Q: The target is a two-component sensor kinase/response regulator hybrid from Zetaproteobacteria, possibly just one domain of it.

Target sequence: MRGNMSHKSKKLLLVDDDQTVLKLMTEVLTDFGHCVTSVPSARHALNHFTSAGQAFDLLITDICMPGMNGVELIKAVRAHNGTLPIIAISGFSEPEDQNEIAHYDARMLTKPVDFQTLKQTIDAL

Starting minibinder: MSEEEEFERLVEELFEAAKGNPRLAEFVRTLAEFLKDEFGPPGRRERPRELLRRLLRRLKEAA

Predicted structure:
């Protein structure tokens, strides 16, 4: 952990349909030094990308969500922003999902979340 | 109560608050492991306990 002053606070968009997990993950990511906007669905997340003036440094999304899932969200986001870093969190890592997530230039982390890896991935951006 | 004892008590309270929700129990387990590894002995400093207290408050508010 090189000095906290050398790591830039980032604006994160966090997407997960479990409201309690959203709140807890927000507390952890804030403790890591970041600014977190959290939303309970892929549709809410897309509203942030179609809204003027809001820029995020990173999208973190769960894959398994009702309605529009995380893979569909990533695909839709890439239609608007080809360079935004994306972390997809999956409890199930089939080769098909892994290939599609990589095709859209997103990084997959499997559940259970390795917080050391998550923190290091965010810090490297 | 020692810092180590408080850390373990907070983790136990979080698990009890997460009872019946496997995603939350998994979250608590992996976070507790990260905090132990990140800070090491005698490294269960006030910051990790402070985070656990905030998480516990959030779980109790969501109930």
């Amino acid at each position: 952990m090189r000095g906290n002053m050398s790591h830039k606070s980032k604006k994160l968009l966090l997407v997960d349909d479990d409201q309690t997990v959203l709140k807890l993950m927000t507390e952890v990511l804030t403790d890591f030094g970041h600014c977190v906007t959290s939303v309970p669905s892929a549709r809410h997340a897309l509203n942030h990308f179609t809204s003027a003036g809001q820029a995020f440094d990173l999208l973190i999304t769960d894959i398994c969500m009702p309605g529009m899932n995380g893979v569909e969200l990533i695909k839709a986001v890439r239609a608007h922003n080809g360079t935004l870093p994306i972390i997809a969190i999956s409890g199930f890592s089939e080769p098909e999902d892994q290939n599609e997530i990589a095709h859209y230039d997103a990084r997959m982390l499997t559940k259970p979340v390795d917080f050391q890896t998550l923190k290091q991935t965010i810090d490297a951006l | 109560m020692s810092e180590e004892e408080e850390f373990e008590r907070l983790v136990e309270e979080l698990f009890e608050a997460a009872k019946g929700n496997p995603r939350l129990a998994e979250f608590v387990r992996t976070l507790a492991e990260f905090l132990k590894d990140e800070f090491g002995p005698p490294g269960r400093r006030e910051r990790p306990r402070e985070l656990l207290r905030r998480l516990l408050r959030r779980l109790k508010e969501a109930a």

A: All structures and binding changes here are computed predictions, not observations.

Q: What do p.Arg23Ala, p.Phe27Tyr and p.Leu55Phe do to the starting binder?

A: Predicted binding is reduced. In binder helix 2, Ala23 gives up the salt bridge to target Asp16, while Tyr27 stays among hydrophobic residues. In helix 3, Phe55 trades target Glu27 and Val28 for Lys23. The lost bridge may matter, but the effects are inseparable. The start remains the reference, our best design so far.

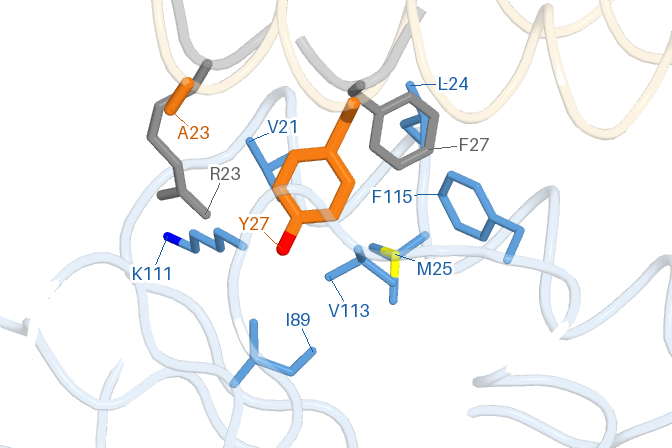
Mutations p.Phe27Tyr and p.Arg23Ala near target Val21, Leu24 and Phe115, with old side chains gray, new ones orange and target residues blue. Only one of the repeated predictions is pictured each time, with dashes for its possible hydrogen bonds; the text counts only contacts that most of the models share.

Q: How do p.Phe34Ala and p.Arg47Lys fare?

A: Predicted binding is greatly reduced. Binder Phe34, in helix 2, rests against target Phe32, Phe115 and Gln116, a patch alanine can hardly reach. Arg47, in helix 3, holds target Asp31 through a salt bridge and a backbone hydrogen bond; lysine keeps the charge but makes neither. Either loss could be responsible.

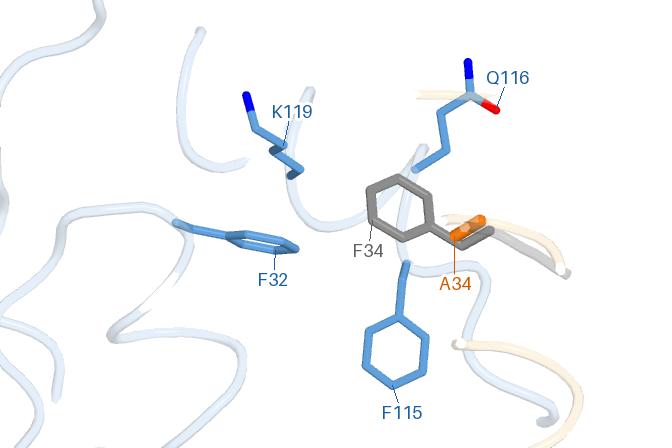
Mutation p.Phe34Ala beside target Phe32, Phe115 and Gln116.

Q: And p.Asn21Tyr with p.Arg47Met?

A: Again, predicted binding is sharply reduced. Binder loop position 21 has no stable contact either way. Met47 touches target Asp31 but cannot replace arginine's polar bonds, a likely cost. Binder Arg23 also loses its bridge to target Asp16.

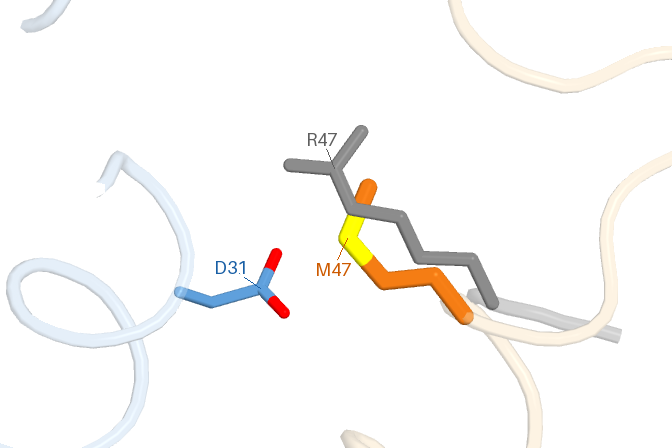
Mutation p.Arg47Met beside target Asp31.

Q: What about p.Glu26Ala and p.Leu55Val?

A: Predicted binding is improved, and this becomes the reference. Binder Ala26 keeps glutamate's contact with target Pro112. The shorter Val55 only grazes target Leu24 and Glu27, while binder Arg58 gains contact with target Lys23 and Leu24. Less bulk may let the helix settle differently, though neither mutation can claim the gain alone.

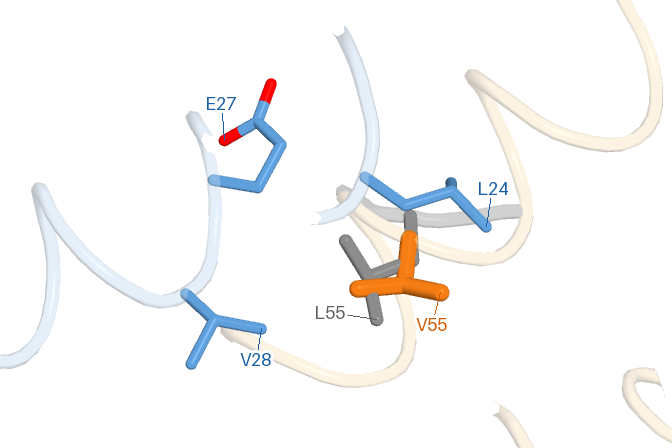
Mutation p.Leu55Val near target Leu24, Glu27 and Val28.

Q: With that reference, what follows from p.Thr30Ala and p.Ala62Glu?

A: They leave predicted binding reduced. Binder Thr30, in helix 2, hydrogen-bonds to the backbone of target Val113 and touches Pro112 and Phe115; alanine retains only Phe115. Glu62, late in helix 3, adds a salt bridge to target Lys23, which apparently does not compensate.

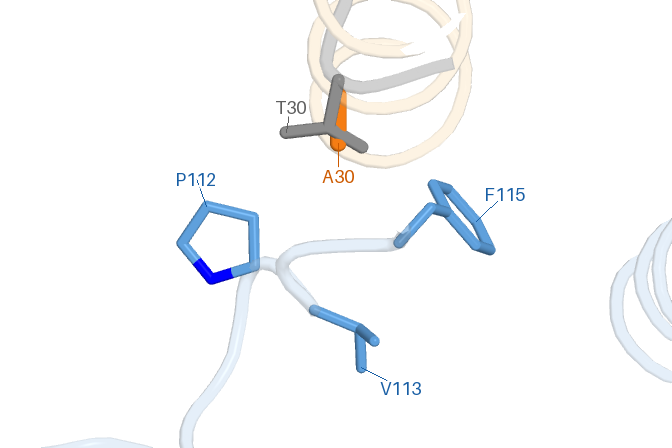
Mutation p.Thr30Ala near target Pro112, Val113 and Phe115.

Q: Next come p.Arg47Leu, p.Leu59Lys and p.Ala62Glu.

A: Predicted binding is greatly reduced. No reliable bound arrangement emerges, so the new contacts are unknown. Leucine cannot reproduce binder Arg47's bonds to target Asp31, and lysine puts a charge where binder Leu59 met the hydrophobic target Leu24. Both are plausible costs.

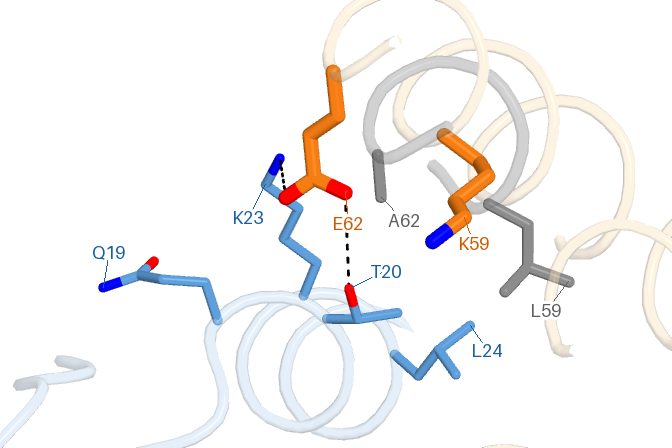
Mutations p.Ala62Glu and p.Leu59Lys near target Thr20, Lys23 and Leu24.

Q: What happens with p.Arg23Asp and p.Leu51Val?

A: Predicted binding is reduced. In this reference, binder Arg23 pairs with target Asp18; aspartate, presumably ill suited to that acidic neighborhood, finds no lasting partner. In helix 3, Val51 keeps target Asp31 but no longer reaches Glu27.

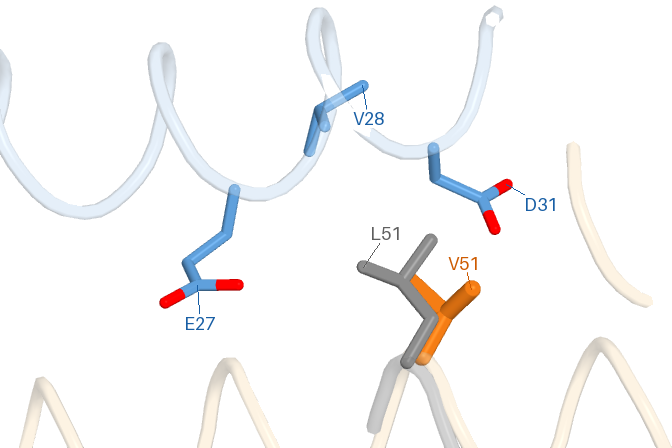
Mutation p.Leu51Val near target Glu27, Val28 and Asp31.

Q: And p.Arg54Tyr with p.Val55Ile?

A: The pair leaves predicted binding much reduced, with the binder's placement uncertain. Tyrosine cannot make the salt bridge from binder Arg54, in helix 3, to target Glu27, and isoleucine adds bulk next door. The contacts cannot tell us which matters.

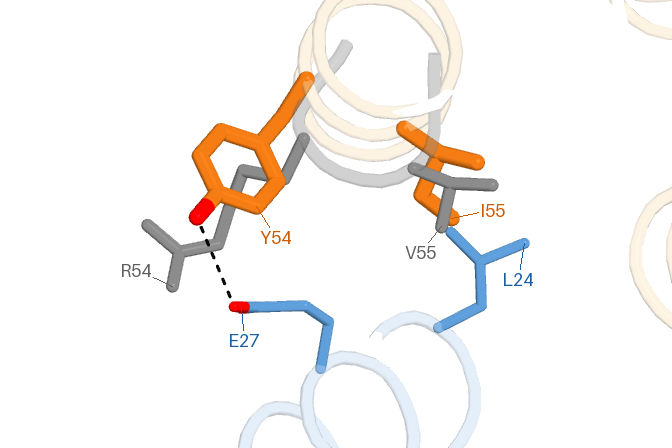
Mutations p.Arg54Tyr and p.Val55Ile near target Leu24 and Glu27.

Q: What does p.Phe27Gln do alongside p.Thr30Ala?

A: Predicted binding is improved, and both mutations enter the reference. Binder Gln27 keeps phenylalanine's contacts with target Leu24, Met25 and Phe115, loses Val28, and reaches Pro112 and Val113. Its amide hydrogen-bonds to the Val113 backbone, seemingly taking over the job Thr30 gives up. That may explain why Ala30 fares better here than earlier. Binder Asn21 also gains hydrogen bonds to target Asp18 and Thr20.

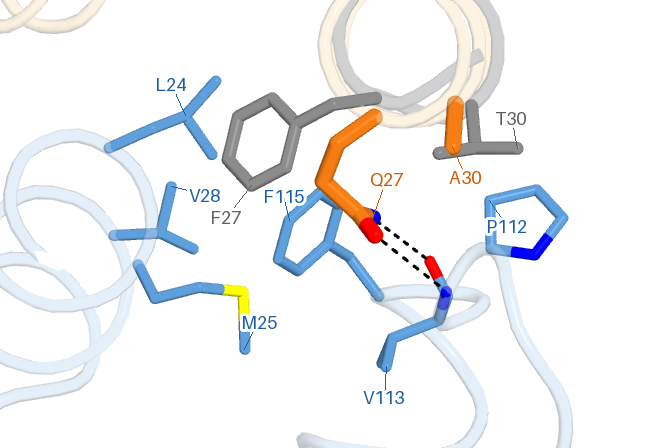
Mutations p.Phe27Gln and p.Thr30Ala near target Met25, Val113 and Phe115.

Q: How about p.Phe34Tyr and p.Arg58Glu?

A: Predicted binding is essentially unchanged, so the reference stays. Binder Tyr34 preserves the ring's contacts. Position 58, in helix 3, lies between opposite target charges: arginine pairs with Glu27, whereas glutamate pairs with Lys23 and sits unfavorably near Glu27. The exchange may roughly balance.

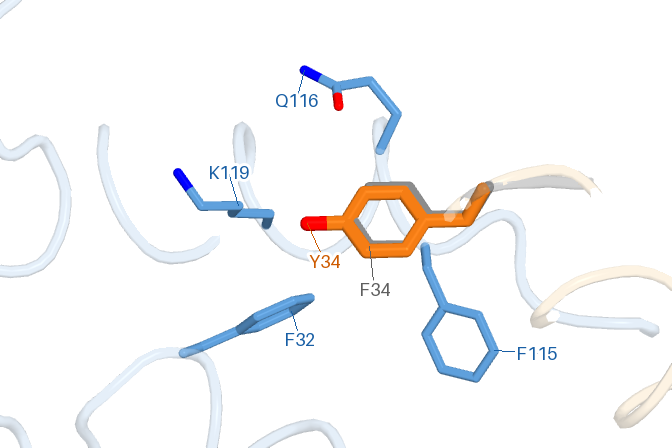
Mutation p.Phe34Tyr beside target Phe32, Phe115 and Gln116.

Q: And p.Ala26Gly with p.Arg58Lys?

A: This round leaves predicted binding about the same, and neither is kept. Binder Gly26 only brushes target Pro112. Lys58 still touches target Glu27 but loses that salt bridge and its contacts with Lys23, suggesting these are dispensable.

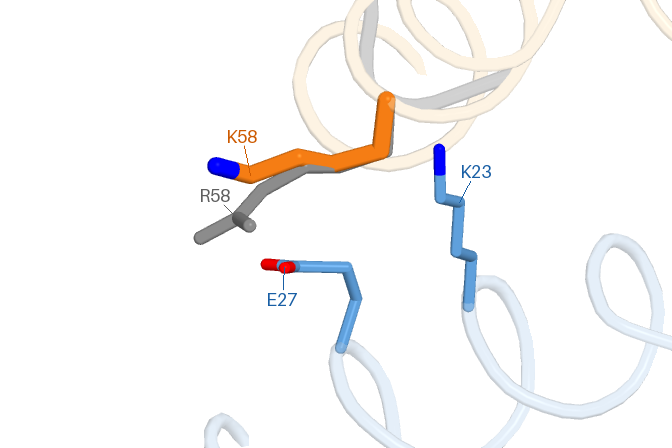
Mutation p.Arg58Lys near target Lys23 and Glu27.

Q: What comes of p.Leu24Met, p.Gln27Asp and p.Arg58Lys?

A: Predicted binding is greatly reduced. Binder Asp27 retains only target Leu24, losing the Val113 hydrogen bond and the surrounding contacts. Binder Met24, in helix 2, loses target Val21. Since Lys58 seemed tolerated, suspicion falls on these two, particularly a short, charged aspartate in largely hydrophobic surroundings.

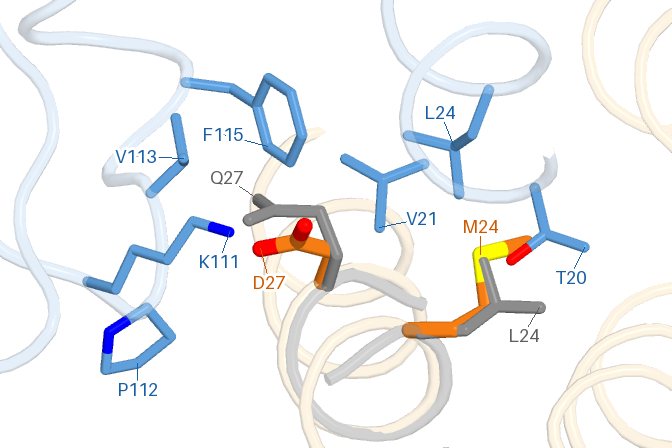
Mutations p.Gln27Asp and p.Leu24Met near target Val21, Leu24 and Val113.

Q: What about p.Arg23Tyr, p.Leu31Ala and p.Leu59Met?

A: Predicted binding is severely reduced, and no dependable complex emerges. Tyrosine lacks the charge with which binder Arg23 now engages target Asp16, Asp17 and Asp62. Alanine probably leaves a gap where binder Leu31, in helix 2, met target Val28 and Phe115. The effect of Met59, replacing a contact with target Thr20, is unclear.

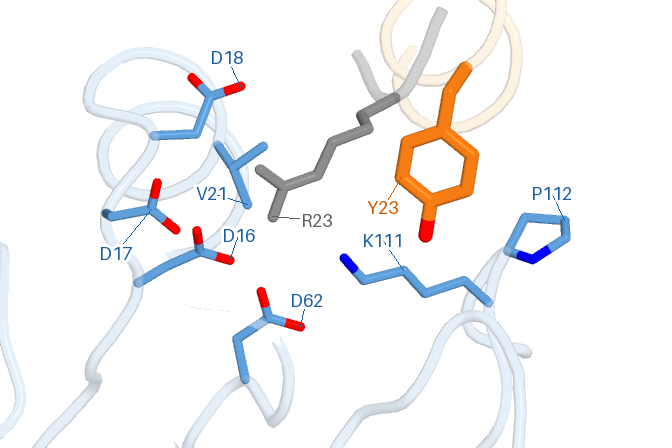
Mutation p.Arg23Tyr near target Asp16, Asp17 and Asp62.

Q: How do p.Arg47His and p.Arg54His compare?

A: Predicted binding holds about level, and the reference stands. Binder His47 hydrogen-bonds to target Asp31, which the lysine and methionine variants did not, so that bond may matter more than charge. His54 gives up salt bridges to target Glu27 and Asp31 at little apparent cost. Bridge loss alone therefore seems unlikely to explain the Tyr54 round.

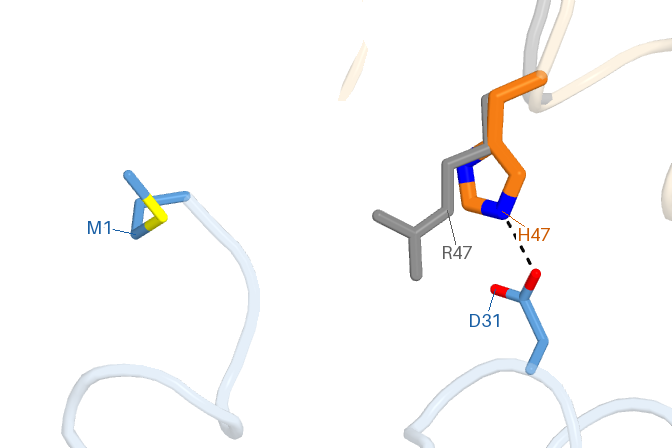
Mutation p.Arg47His with target Asp31 and Met1.

Q: And p.Phe34Tyr together with p.Leu51Glu?

A: Predicted binding is strongly reduced. Binder Tyr34 keeps its contacts and seemed harmless before, which points to Glu51. It places a negative charge beside target Asp31, and binder Arg47 loses its hydrogen bond to that residue's backbone.

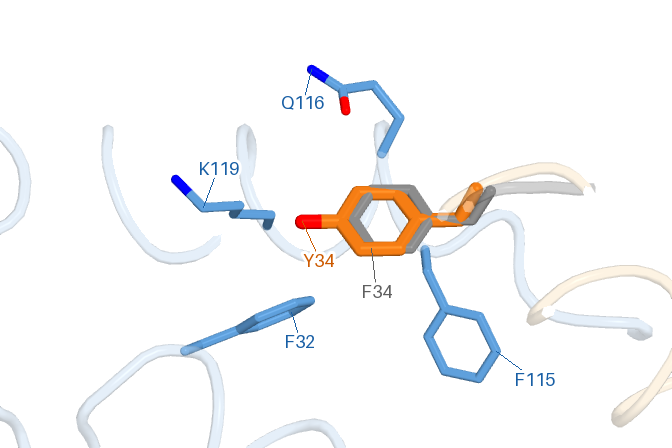
Mutation p.Phe34Tyr near target Phe32, Phe115 and Gln116.

Q: What do p.Glu33Lys, p.Leu59Val and p.Ala63Leu bring?

A: Predicted binding is improved, giving a new reference. Binder position 33, in helix 2, has no stable target contact before or after. Val59 keeps target Thr20, the terminal Leu63 grazes it, and binder Ala62 gains target Gln19. These small shifts do not clearly explain the gain.

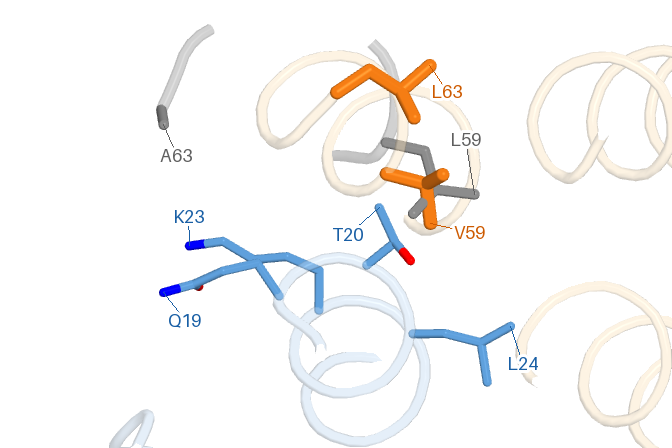
Mutations p.Leu59Val and p.Ala63Leu near target Gln19, Thr20 and Lys23.

Q: From there, what about p.Leu31Met and p.Val59Ala?

A: Predicted binding is greatly reduced. Binder Met31 touches target Leu24, Val28 and Phe115 just as leucine does, though its flexible chain may fit less snugly. Ala59 scarcely reaches target Thr20, and binder Asn21 and Ala62 lose their links to target Thr20 and Gln19, respectively. That end of the interface may loosen.

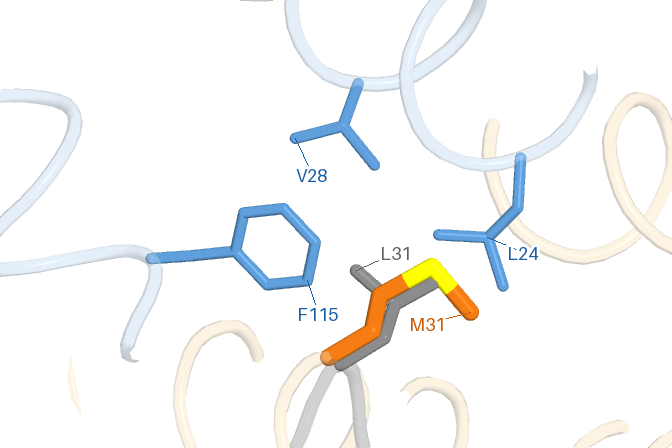
Mutation p.Leu31Met among target Leu24, Val28 and Phe115.

Q: And p.Asn21Gly with p.Leu31Trp?

A: The result is much reduced predicted binding, without a trustworthy bound structure. Glycine removes the binder side chain that hydrogen-bonds to target Asp18 and Thr20, and tryptophan may be too large for the hydrophobic space Leu31 occupies.

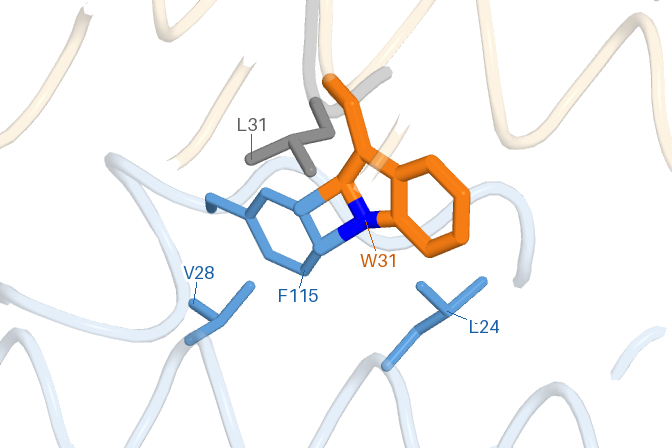
Mutation p.Leu31Trp among target Leu24, Val28 and Phe115.

Q: What happens with p.Leu24Lys and p.Val59Ile?

A: Predicted binding is sharply reduced. Binder Lys24 gains a salt bridge to target Asp18 but loses Val21, and binder Asn21 loses its hydrogen bonds. Ile59 keeps target Thr20. The new charge probably disrupts more than it adds, though isoleucine may contribute.

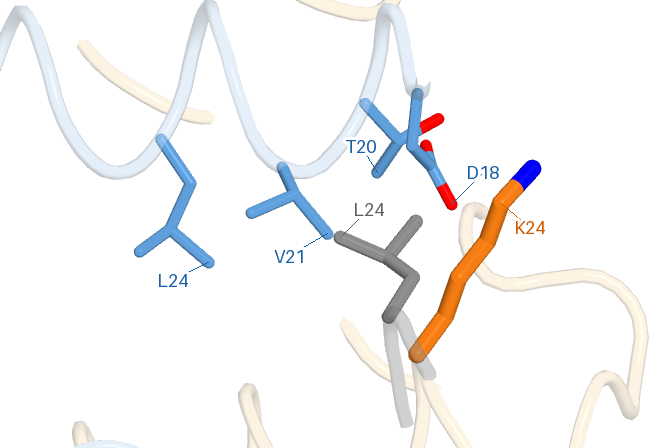
Mutation p.Leu24Lys near target Asp18, Thr20 and Val21.

Q: Which design is best overall?

A: The one carrying p.Glu26Ala, p.Phe27Gln, p.Thr30Ala, p.Glu33Lys, p.Leu55Val, p.Leu59Val and p.Ala63Leu. Its predicted binding is greatly improved over the start, and its interface is modelled with confidence.

Final sequence: MSEEEEFERLVEELFEAAKGNPRLAAQVRALAKFLKDEFGPPGRRERPRELLRRVLRRVKEAL

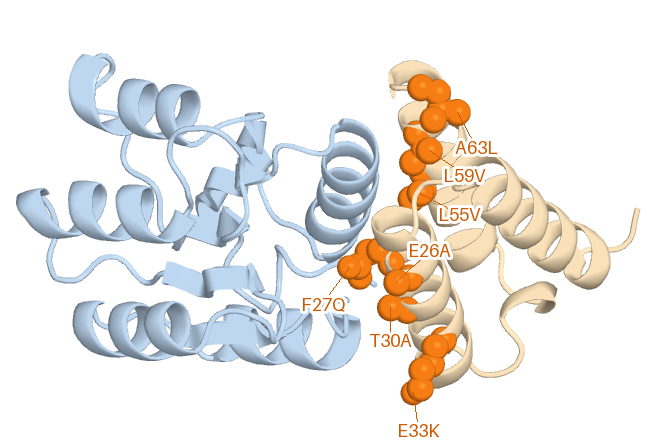
The final complex, with the target pale blue, the binder pale orange and side chains that differ from the start as orange spheres.

Q: So what does this target want from a binder?

A: The predictions favor a hydrophobic center with well-placed polar partners, though every round mixes mutations, so individual preferences are inferred. On binder helix 2, they favor leucine at 24 against target Thr20 and Val21, leucine at 31 against target Leu24, Val28 and Phe115, and an aromatic ring at 34 against target Phe32 and Phe115. Glutamine at 27, paired with alanine at 30, bonds to the target Val113 backbone.

At the edges, they favor binder Asn21 near target Asp18 and Thr20, Arg23 facing the target's aspartates, and arginine or histidine at 47 hydrogen-bonding to target Asp31. Along helix 3, leucine suits 51 and valine suits 55 and 59, while 58 tolerates either charge.

They disfavor acidic residues at binder positions 23, 27 and 51, lysine at 24, resizing Leu31, shrinking 34 or 59 to alanine, and losing the hydrogen bond at 47. An added salt bridge is no guarantee of better predicted binding.